Scientist: The target is a calcineurin-like phosphoesterase domain-containing protein from Amylibacter, possibly just one domain of it: MSQHEFNFSGEKLVANHSGSLWWPNEKLLCVSNIHLAKSAQHSKAYKNMLPPFHTQESLARLGDDIKRLNPEIVVCLGNSFDELKSLDSLHSVDHKRLSALTAGRRWVWIDGDSNAGPVDLGGSHKNVFHHKDICFRNQATQTGVREISGYYNPSKIVNANGKTTNHRCFMVDDNRIIMPAFSQGDEPSHANNTTLDLLMHDSAIAITLGQKIKSVLLK

The starting design is an 87-residue minibinder: MSELDKFLSLIRKIIKRLVGSADGELFSNAGLIVAIEWWIKNVDEETRKKLEKLLEEAKKVKTKEEALEVLDEALEVVKEFLEKNYQ

Folding the sequences together gives this model.
Amino acid sequence: MSQHEFNFSGEKLVANHSGSLWWPNEKLLCVSNIHLAKSAQHSKAYKNMLPPFHTQESLARLGDDIKRLNPEIVVCLGNSFDELKSLDSLHSVDHKRLSALTAGRRWVWIDGDSNAGPVDLGGSHKNVFHHKDICFRNQATQTGVREISGYYNPSKIVNANGKTTNHRCFMVDDNRIIMPAFSQGDEPSHANNTTLDLLMHDSAIAITLGQKIKSVLLK
Amino acid sequence: MSELDKFLSLIRKIIKRLVGSADGELFSNAGLIVAIEWWIKNVDEETRKKLEKLLEEAKKVKTKEEALEVLDEALEVVKEFLEKNYQ
């Protein structure tokens, strides 16, 4: 399954296998933690001979969603760039691709807690974005309602056929959605489980991004 | 399949996915260029000279088929380097 429809606060939303969130009625695509210009990571096999494709992979996956869905609005919830000078250090071929993806669309960059992000990349930079009473922000608030956020990169351990696997997930309850990281290879959950337990209601679900998208009870 | 062959096959799969546009509106050789530039920084002088020639070819490719031809040449150069320097 490449997508999963669900209801949130009176709206029909679609969780994509990529980790993006689609709001069809508003033609809005939301992503979290895309980490463009992430520092190269070393492969232990063959000492540094695995090229650092992280940015190209993220842009290709984002491009696939954009081509398929043709959003009018794209919201990036934060941690889109890992360093203050990330756009300046972005390879020219990646800058060209990102510019092509942003052309003709409204882009909203939500600032993260650790950097302001690049100011010369088109679109708007906001701390919070409101659209039809849904609030988009970097990190969940204790009292948030109708709230979509990222930051934590949540995951859920799934036991199927005697095998235990850990998958990125959306966490969803009546008040909020916490999105998975869009970039692959990130460590799951940057906060302790107690923080996420306090934010999510007992009725919360996890929409897990394994080979097939599945909805399970979070708790 | 050898561990080296699995490694090179992984890289080929990634770049094939990243290189434009049989599936899309825009061709992109970004993954190929980034990969060759990375290898140039991490190999010996003899290998680097071979890869520099392939980088110039990579900049000129206009189709997925052309990009994959240059990629296969570059992967063979990297394979030879790795066989000499690793087991």
């Amino acid at each position: 399954m490449s997508q999963h429809e669900f209801n949130f606060s009176g709206e029909k939303l679609v969780a994509n296998h990529s980790g993006s969130l689609w709001w069809p009625n508003e033609k809005l695509l939301c992503v979290s933690n895309i980490h463009l210009a992430k520092s190269a990571q070393h492969s232990k096999a063959y000492k540094n001979m695995l090229p650092p494709f992280h940015t190209q992979e993220s842009l290709a996956r984002l491009g696939d969603d954009i081509k398929r869905l043709n959003p009018e609005i794209v919201v990036c919830l934060g941690n889109s760039f890992d360093e203050l000078k990330s756009l300046d250090s972005l390879h020219s071929v990646d800058h060209k691709r990102l510019s092509a993806l942003t052309a003709g669309r409204r882009w909203v960059w939500i600032d993260g807690d650790s950097n302001a992000g690049p100011v010369d990349l088109g679109g708007s930079h906001k701390n919070v974005f409101h659209h039809k009473d849904i609030c988009f922000r970097n990190q969940a608030t204790q009292t948030g309602v109708r709230e979509i956020s990222g930051y934590y990169n949540p995951s859920k351990i799934v036991n199927a056929n005697g095998k235990t696997t850990n998958h990125r997930c959306f966490m969803v309850d009546d008040n909020r959605i916490i999105m998975p990281a869009f970039s692959q290879g990130d460590e799951p959950s940057h906060a302790n489980n107690t923080t996420l337990d306090l934010l999510m209601h007992d009725s919360a679900i996890a929409i897990t991004l394994g080979q097939k998208i599945k909805s399970v009870l979070l708790k | 399949m050898s561990e080296l062959d699995k490694f090179l096959s992984l890289i080929r799969k990634i770049i094939k996915r990243l290189v434009g546009s049989a599936d899309g509106e825009l061709f992109s050789n970004a993954g190929l260029i980034v990969a060759i530039e990375w290898w140039i920084k991490n190999v010996d002088e003899e290998t680097r000279k071979k890869l520099e020639k392939l980088l110039e070819e990579a900049k000129k490719v206009k189709t997925k088929e052309e990009a994959l031809e240059v990629l296969d040449e570059a992967l063979e150069v990297v394979k030879e380097f790795l066989e000499k320097n690793y087991q």

How does it sit?

Colleague: The structures and binding effects here are all computed, and none is measured. The binder's first two helices cover a target loop and the helical surface beside it. Binder F7, I11, W38 and W39 gather around target M49, L50 and P51, while I14, I15, L18 and A35 meet target F53. Binder L4, L82 and Y86 touch target Y46. Among the polar links, binder R17 pairs with target E57, and binder E37 hydrogen-bonds to target H91.

Scientist: The first trial makes L18R/E37D in the binder. What happens?

Colleague: Predicted binding is much weaker. L18, on helix 1, lies against target F53, Q56 and E57, and E37, on helix 2, reaches target H91. One substitution charges a hydrophobic contact and the other shortens an acid, but the variant has no reliable placement to show which matters. The starting design remains the incumbent, our best so far.

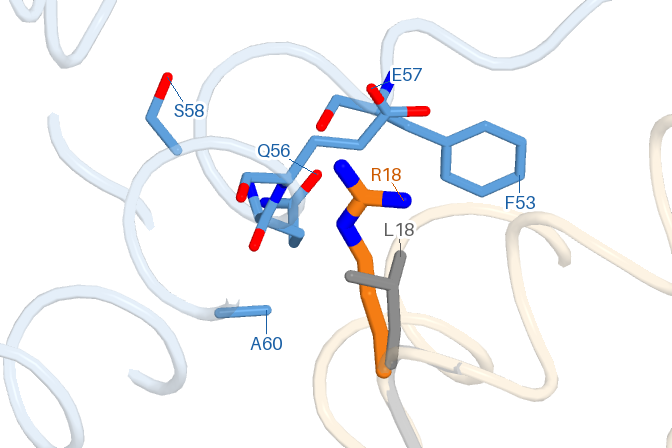
L18R laid onto the earlier pose near target F53, Q56 and E57, with the old side chain gray, the new orange and the target blue. Dashes in these pictures mark polar contacts in a single prediction; the description keeps to bonds found in a majority of the models.

Scientist: And L18R/D23E/E37D?

Colleague: That also ranks far lower. The additional substitution lengthens a loop residue that only grazes target K67. It does not rescue the pair, and the complex is again too uncertain to interpret.

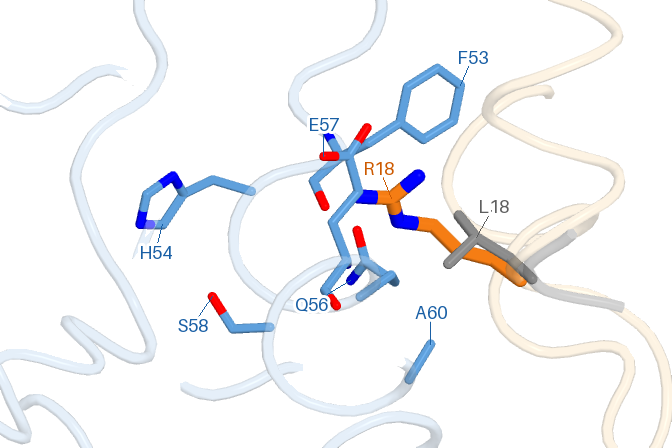
L18R laid onto the earlier pose beside target F53, Q56 and E57.

Scientist: What about V34D/A35I, on helix 2?

Colleague: It is much less likely to bind, by the model, which finds no convincing pose. V34 rests on target Q56 and H91, and A35 on P51 and F53. Burying an acid could be costly, as could crowding the alanine's space with a branched side chain.

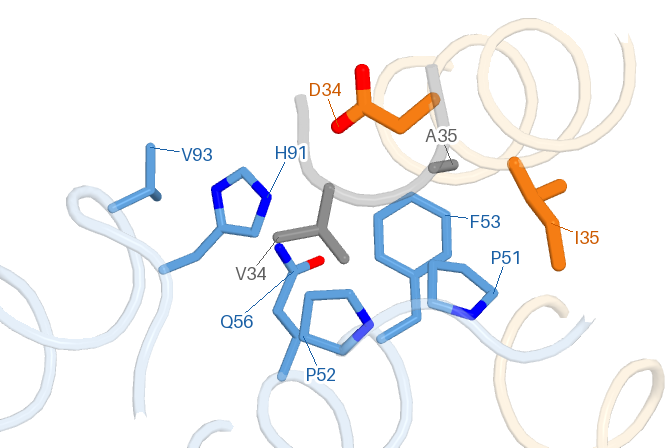
V34D and A35I among target P51, F53, Q56 and H91.

Scientist: How does A35W/W38Q fare?

Colleague: It is predicted to weaken binding sharply, and the docking becomes uncertain. W38 covers target A40, P51 and P52 and hydrogen-bonds to the N48 backbone. Glutamine gives up that broad ring, while a tryptophan at 35 may be too large beside target P51 and F53.

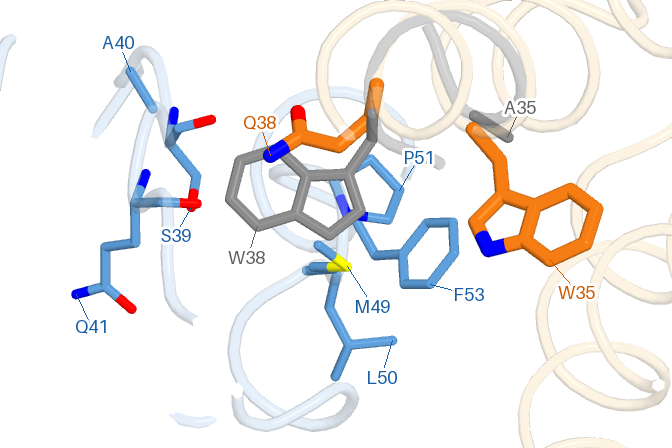
A35W and W38Q near target A40, P51 and F53.

Scientist: Next is L18T/E37T.

Colleague: That is far inferior by the score, with no dependable pose. Threonine is short at both sites, so it may fall short of target F53 and E57 from 18, and of H91 from 37. It also suits helices poorly. The starting design stays.

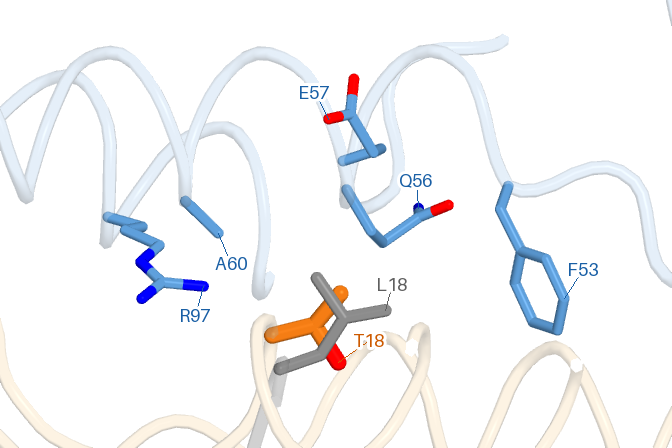
L18T facing target F53, Q56 and E57.

Scientist: What does E3L/I15V/E37D do?

Colleague: It is predicted to strengthen binding and becomes the incumbent. On helix 1, E3 hardly meets target Y46, whereas leucine packs against both A45 and Y46. V15 still touches target F53, D37 keeps the hydrogen bond to target H91, and binder N42 gains contact with target N48. The added hydrophobic packing may help, though no substitution is isolated. E37D is evidently tolerable in this company.

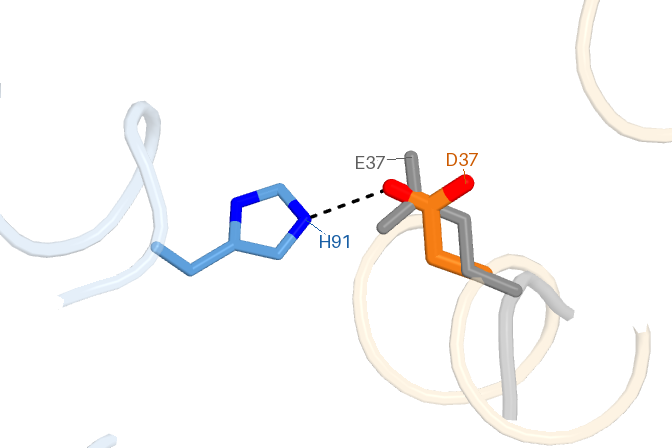
E37D beside target H91.

Scientist: From there, D23E/G24L?

Colleague: It ranks higher, and both are carried forward. In the incumbent, D23 forms a salt bridge with target K67, and G24 has no lasting contact. E23 loses that bridge, but L24 packs against target D64 and hydrogen-bonds to K67 through its backbone. Binder L26 now touches both too. The loop seems to trade one charge pair for broader contact.

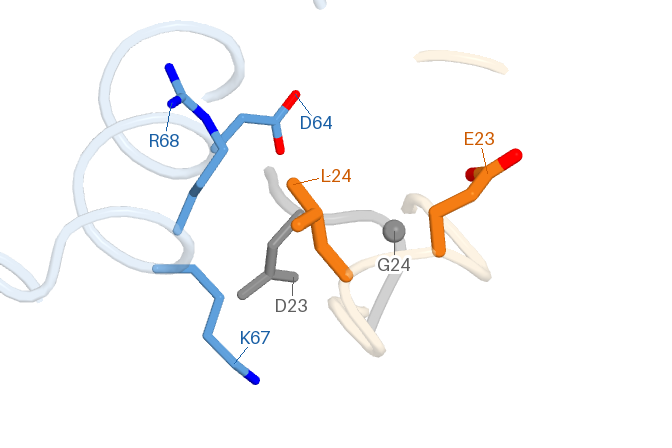
D23E and G24L near target D64 and K67, with the old binder laid onto the new pose.

Scientist: And R17M/L18M?

Colleague: Predicted binding is far weaker. M18 touches the same target residues as leucine, but M17 cannot replace arginine's salt bridge to target E57, and binder L24 loses its hydrogen bond to target K67. Leaving E57 without a positive partner is a plausible cost.

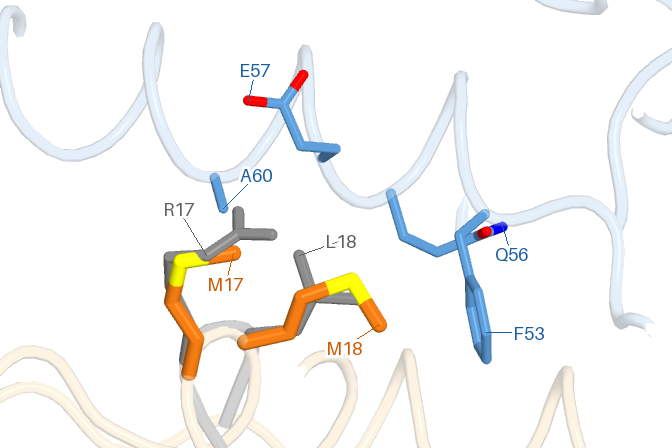
R17M and L18M near target F53, Q56 and E57.

Scientist: What comes of L3K/L4D/A35N?

Colleague: It ranks much lower and has no trustworthy placement. Both leucines lie against target Y46, and charged residues there would probably cover its ring less well. Asparagine also brings a larger, polar group to target P51 and F53. Every replacement of A35 so far fares badly, though always alongside other changes.

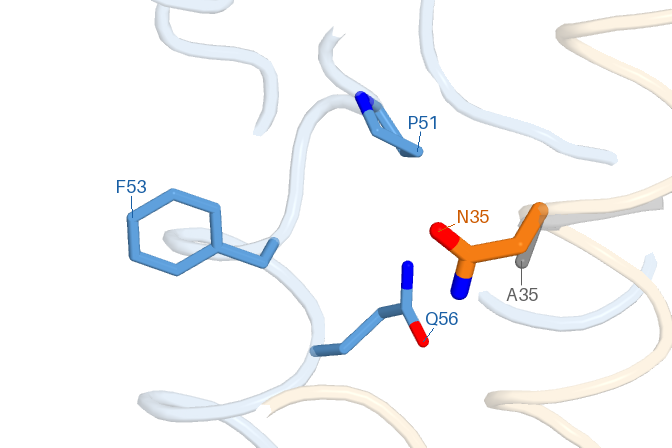
A35N beside target P51, F53 and Q56.

Scientist: Then I11V/D37Q/N42Q?

Colleague: By the model, it is far less likely to bind. I11 spans target L50, P51 and F53, while the shorter valine reaches only F53. Q37 still bonds to target H91, but Q42 exchanges a hydrogen bond with target N48 for packing on M49. Binder W38 gains a bond to the target L50 backbone, yet L4, L24 and L26 each lose a contact. Thinner packing and lost hydrogen bonds could both contribute.

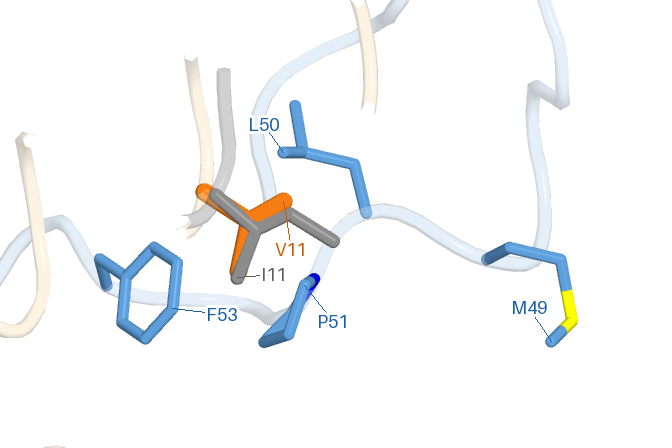
I11V near target L50, P51 and F53.

Scientist: How about R17P/S28T/A30V?

Colleague: It is greatly inferior by the score, and no clear pose emerges. Proline removes the charge paired with target E57 and probably disturbs helix 1. On helix 2, S28 only brushes target R97 and A30 sits against V93, where extra bulk may not fit. The incumbent stands.

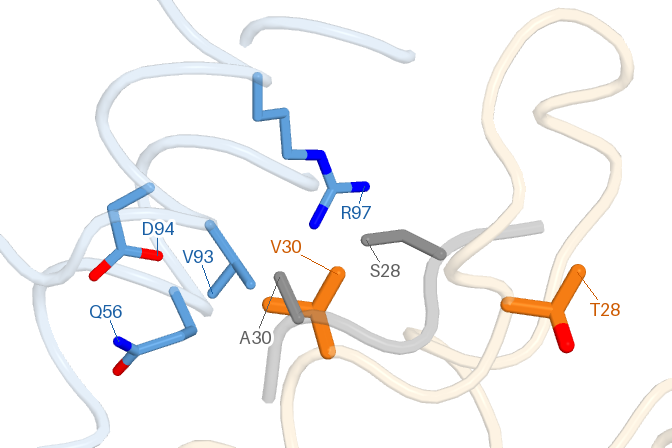
S28T and A30V near target V93 and R97.

Scientist: What happens with L18R/L26M?

Colleague: Predicted binding is stronger, making this the new incumbent. R18 exchanges leucine's packing for salt bridges to target E57 and D64 and contact with A60. M26 lets go of target D64 and K67, as does L24, and binder I33 leaves target V93. Meanwhile binder E23 packs on target G63 and K67 and pairs with R97. The new charge pairs may outweigh those losses.

This design contains all of L18R/D23E/E37D, which ranks far lower on the starting sequence. Their effect apparently depends on the surrounding residues, perhaps the altered loop.

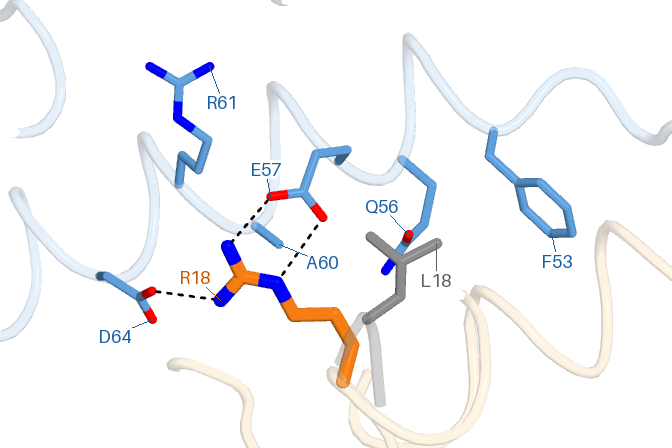
L18R near target E57, A60 and D64.

Scientist: And the reversions L3E/E23D?

Colleague: They are predicted to weaken binding greatly. E3 scarcely touches target Y46, which leucine packs against. E23 lies along target G63, K67 and L101 and pairs with R97, whereas D23 has just a backbone hydrogen bond to K67. Binder R18 loses its bridge to target D64, and binder F27 leaves target V93 and K96. Both ends of the interface appear to loosen.

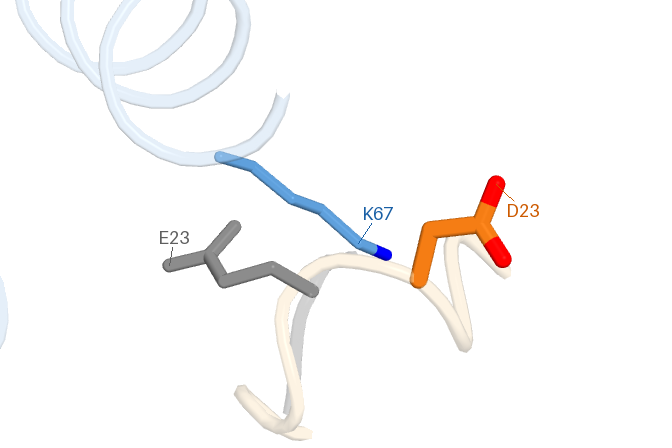
E23D beside target K67, with the old binder laid onto the new pose.

Scientist: What of L10K/I14R, on helix 1?

Colleague: That is superior by the score, so both are kept. Position 10 has no sustained target contact with either residue. R14 preserves isoleucine's packing on target F53 and adds a salt bridge to E57, while binder R18 gives up E57 and keeps D64. Arginine plausibly suits this spot because its stem can lie against the ring while its tip reaches the acid. Still, K10's share is unknown.

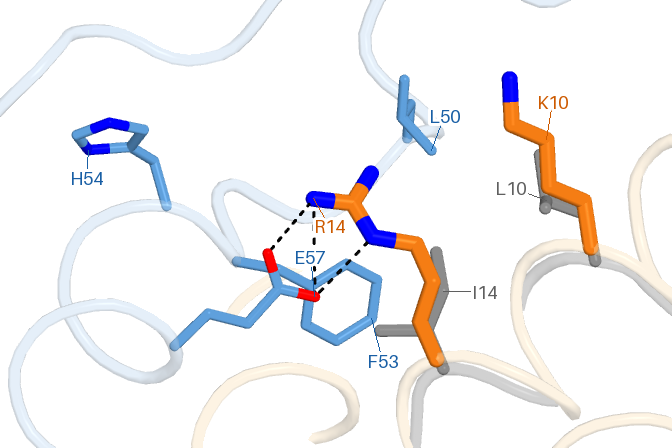
L10K and I14R with target F53 and E57.

Scientist: How does E23D/F27Y compare?

Colleague: It ranks lower. D23 retains the bridge to target R97 but loses the packing on G63, K67 and L101. The loop's F27 touches target V93, K96, R97 and A100, while tyrosine, with its added hydroxyl, keeps only V93 and R97. The salt bridge seems not to make up for the reduced packing.

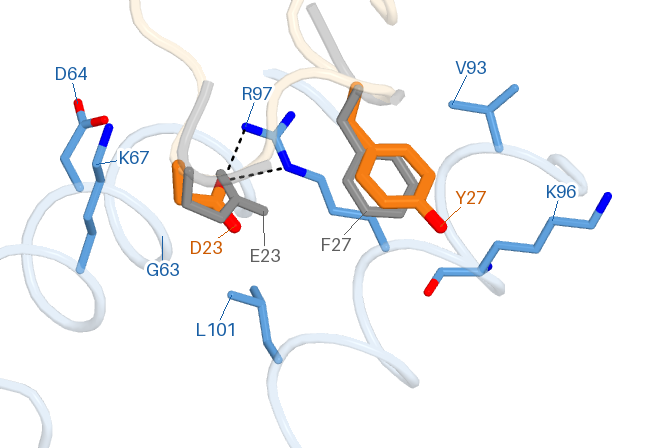
E23D and F27Y near target K67, V93, K96 and R97.

Scientist: And E23D/F81W?

Colleague: Predicted binding is weaker. On helix 4, W81 touches target M49 just as phenylalanine does. D23 holds target R97 and G63 but loses K67 and L101. Binder A22 gains a backbone bond to target K67, and binder L24 meets target A100 and L101, but F27 comes off target V93, K96 and R97. Each E23D variant loses packing at 27, suggesting that the longer acid helps seat this loop.

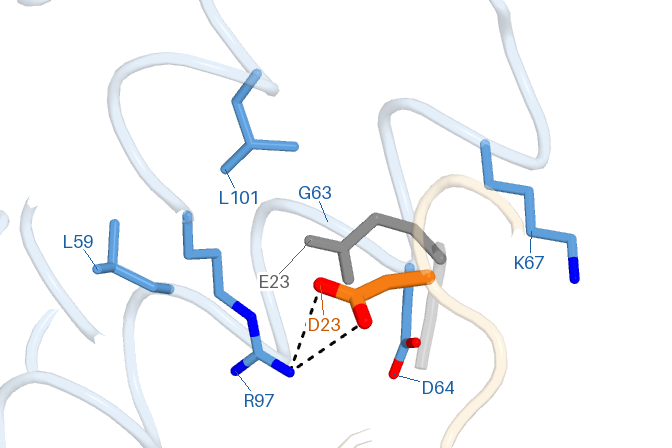
E23D among target G63, K67, R97 and L101.

Scientist: What about V34R/N42A?

Colleague: The model rates it much less likely to bind and cannot place it with confidence. V34 sits against target H91, where a long, charged side chain may not fit. Alanine at 42 also removes the amide that hydrogen-bonds to target N48. Either could be responsible.

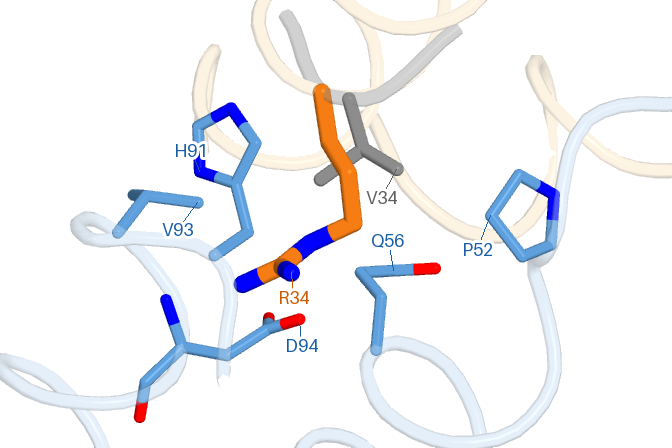
V34R laid onto the earlier pose near target Q56, H91 and V93.

Scientist: And R17D/D37I?

Colleague: That is far inferior by the score, without a credible pose. R17 now only skims target E57, but aspartate would put a negative charge near that acid. Isoleucine cannot make D37's side-chain hydrogen bond to target H91. The two possible costs cannot be separated.

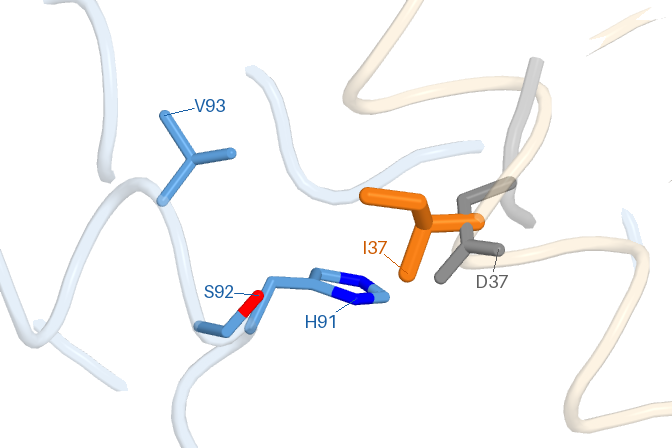
D37I near target H91, S92 and V93.

Scientist: Which design is best overall?

Colleague: The incumbent reached with L10K/I14R. It ranks far above the start, has a confidently predicted interface, and carries E3L/L10K/I14R/I15V/L18R/D23E/G24L/L26M/E37D.

Its sequence is: MSLLDKFLSKIRKRVKRRVGSAELEMFSNAGLIVAIDWWIKNVDEETRKKLEKLLEEAKKVKTKEEALEVLDEALEVVKEFLEKNYQ

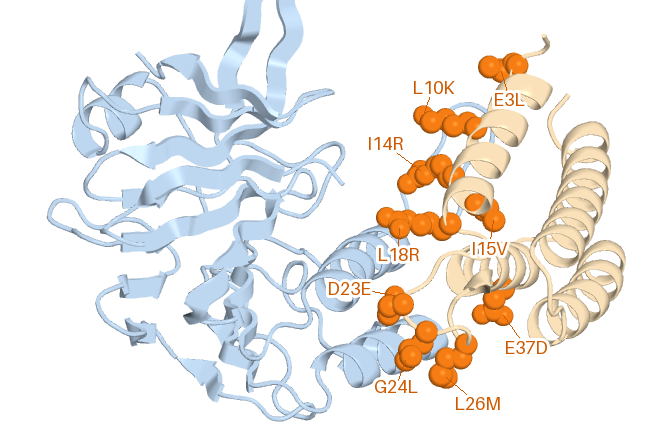
The final complex, with the target pale blue, the binder pale orange and side chains that differ from the start as orange spheres.

Scientist: So what does this target want from a binder?

Colleague: The predictions favor hydrophobic cover for the target stretch from Y46 to F53. Binder L4, F7, I11, V15, W38 and W39 supply it, backed by V43, F81, L82 and Y86, with a small alanine at 35. Beside that patch, they favor arginines at binder 14 and 18 facing target E57 and D64, although R18 depends on context. In the binder loop, they favor glutamate at 23 for target R97 and phenylalanine at 27 for V93 and A100. On helix 2, compact A30 and V34 meet target V93 and H91, while D37 and N42 hydrogen-bond to target H91 and N48.

The predictions discourage charges at binder 4 or 34, anything larger at 35, smaller side chains at 11 or 38, losing the arginine at 17 or the hydrogen bonds at 37 and 42, and shortening E23 once the loop is seated. Since every trial combines substitutions, each of these preferences is an inference.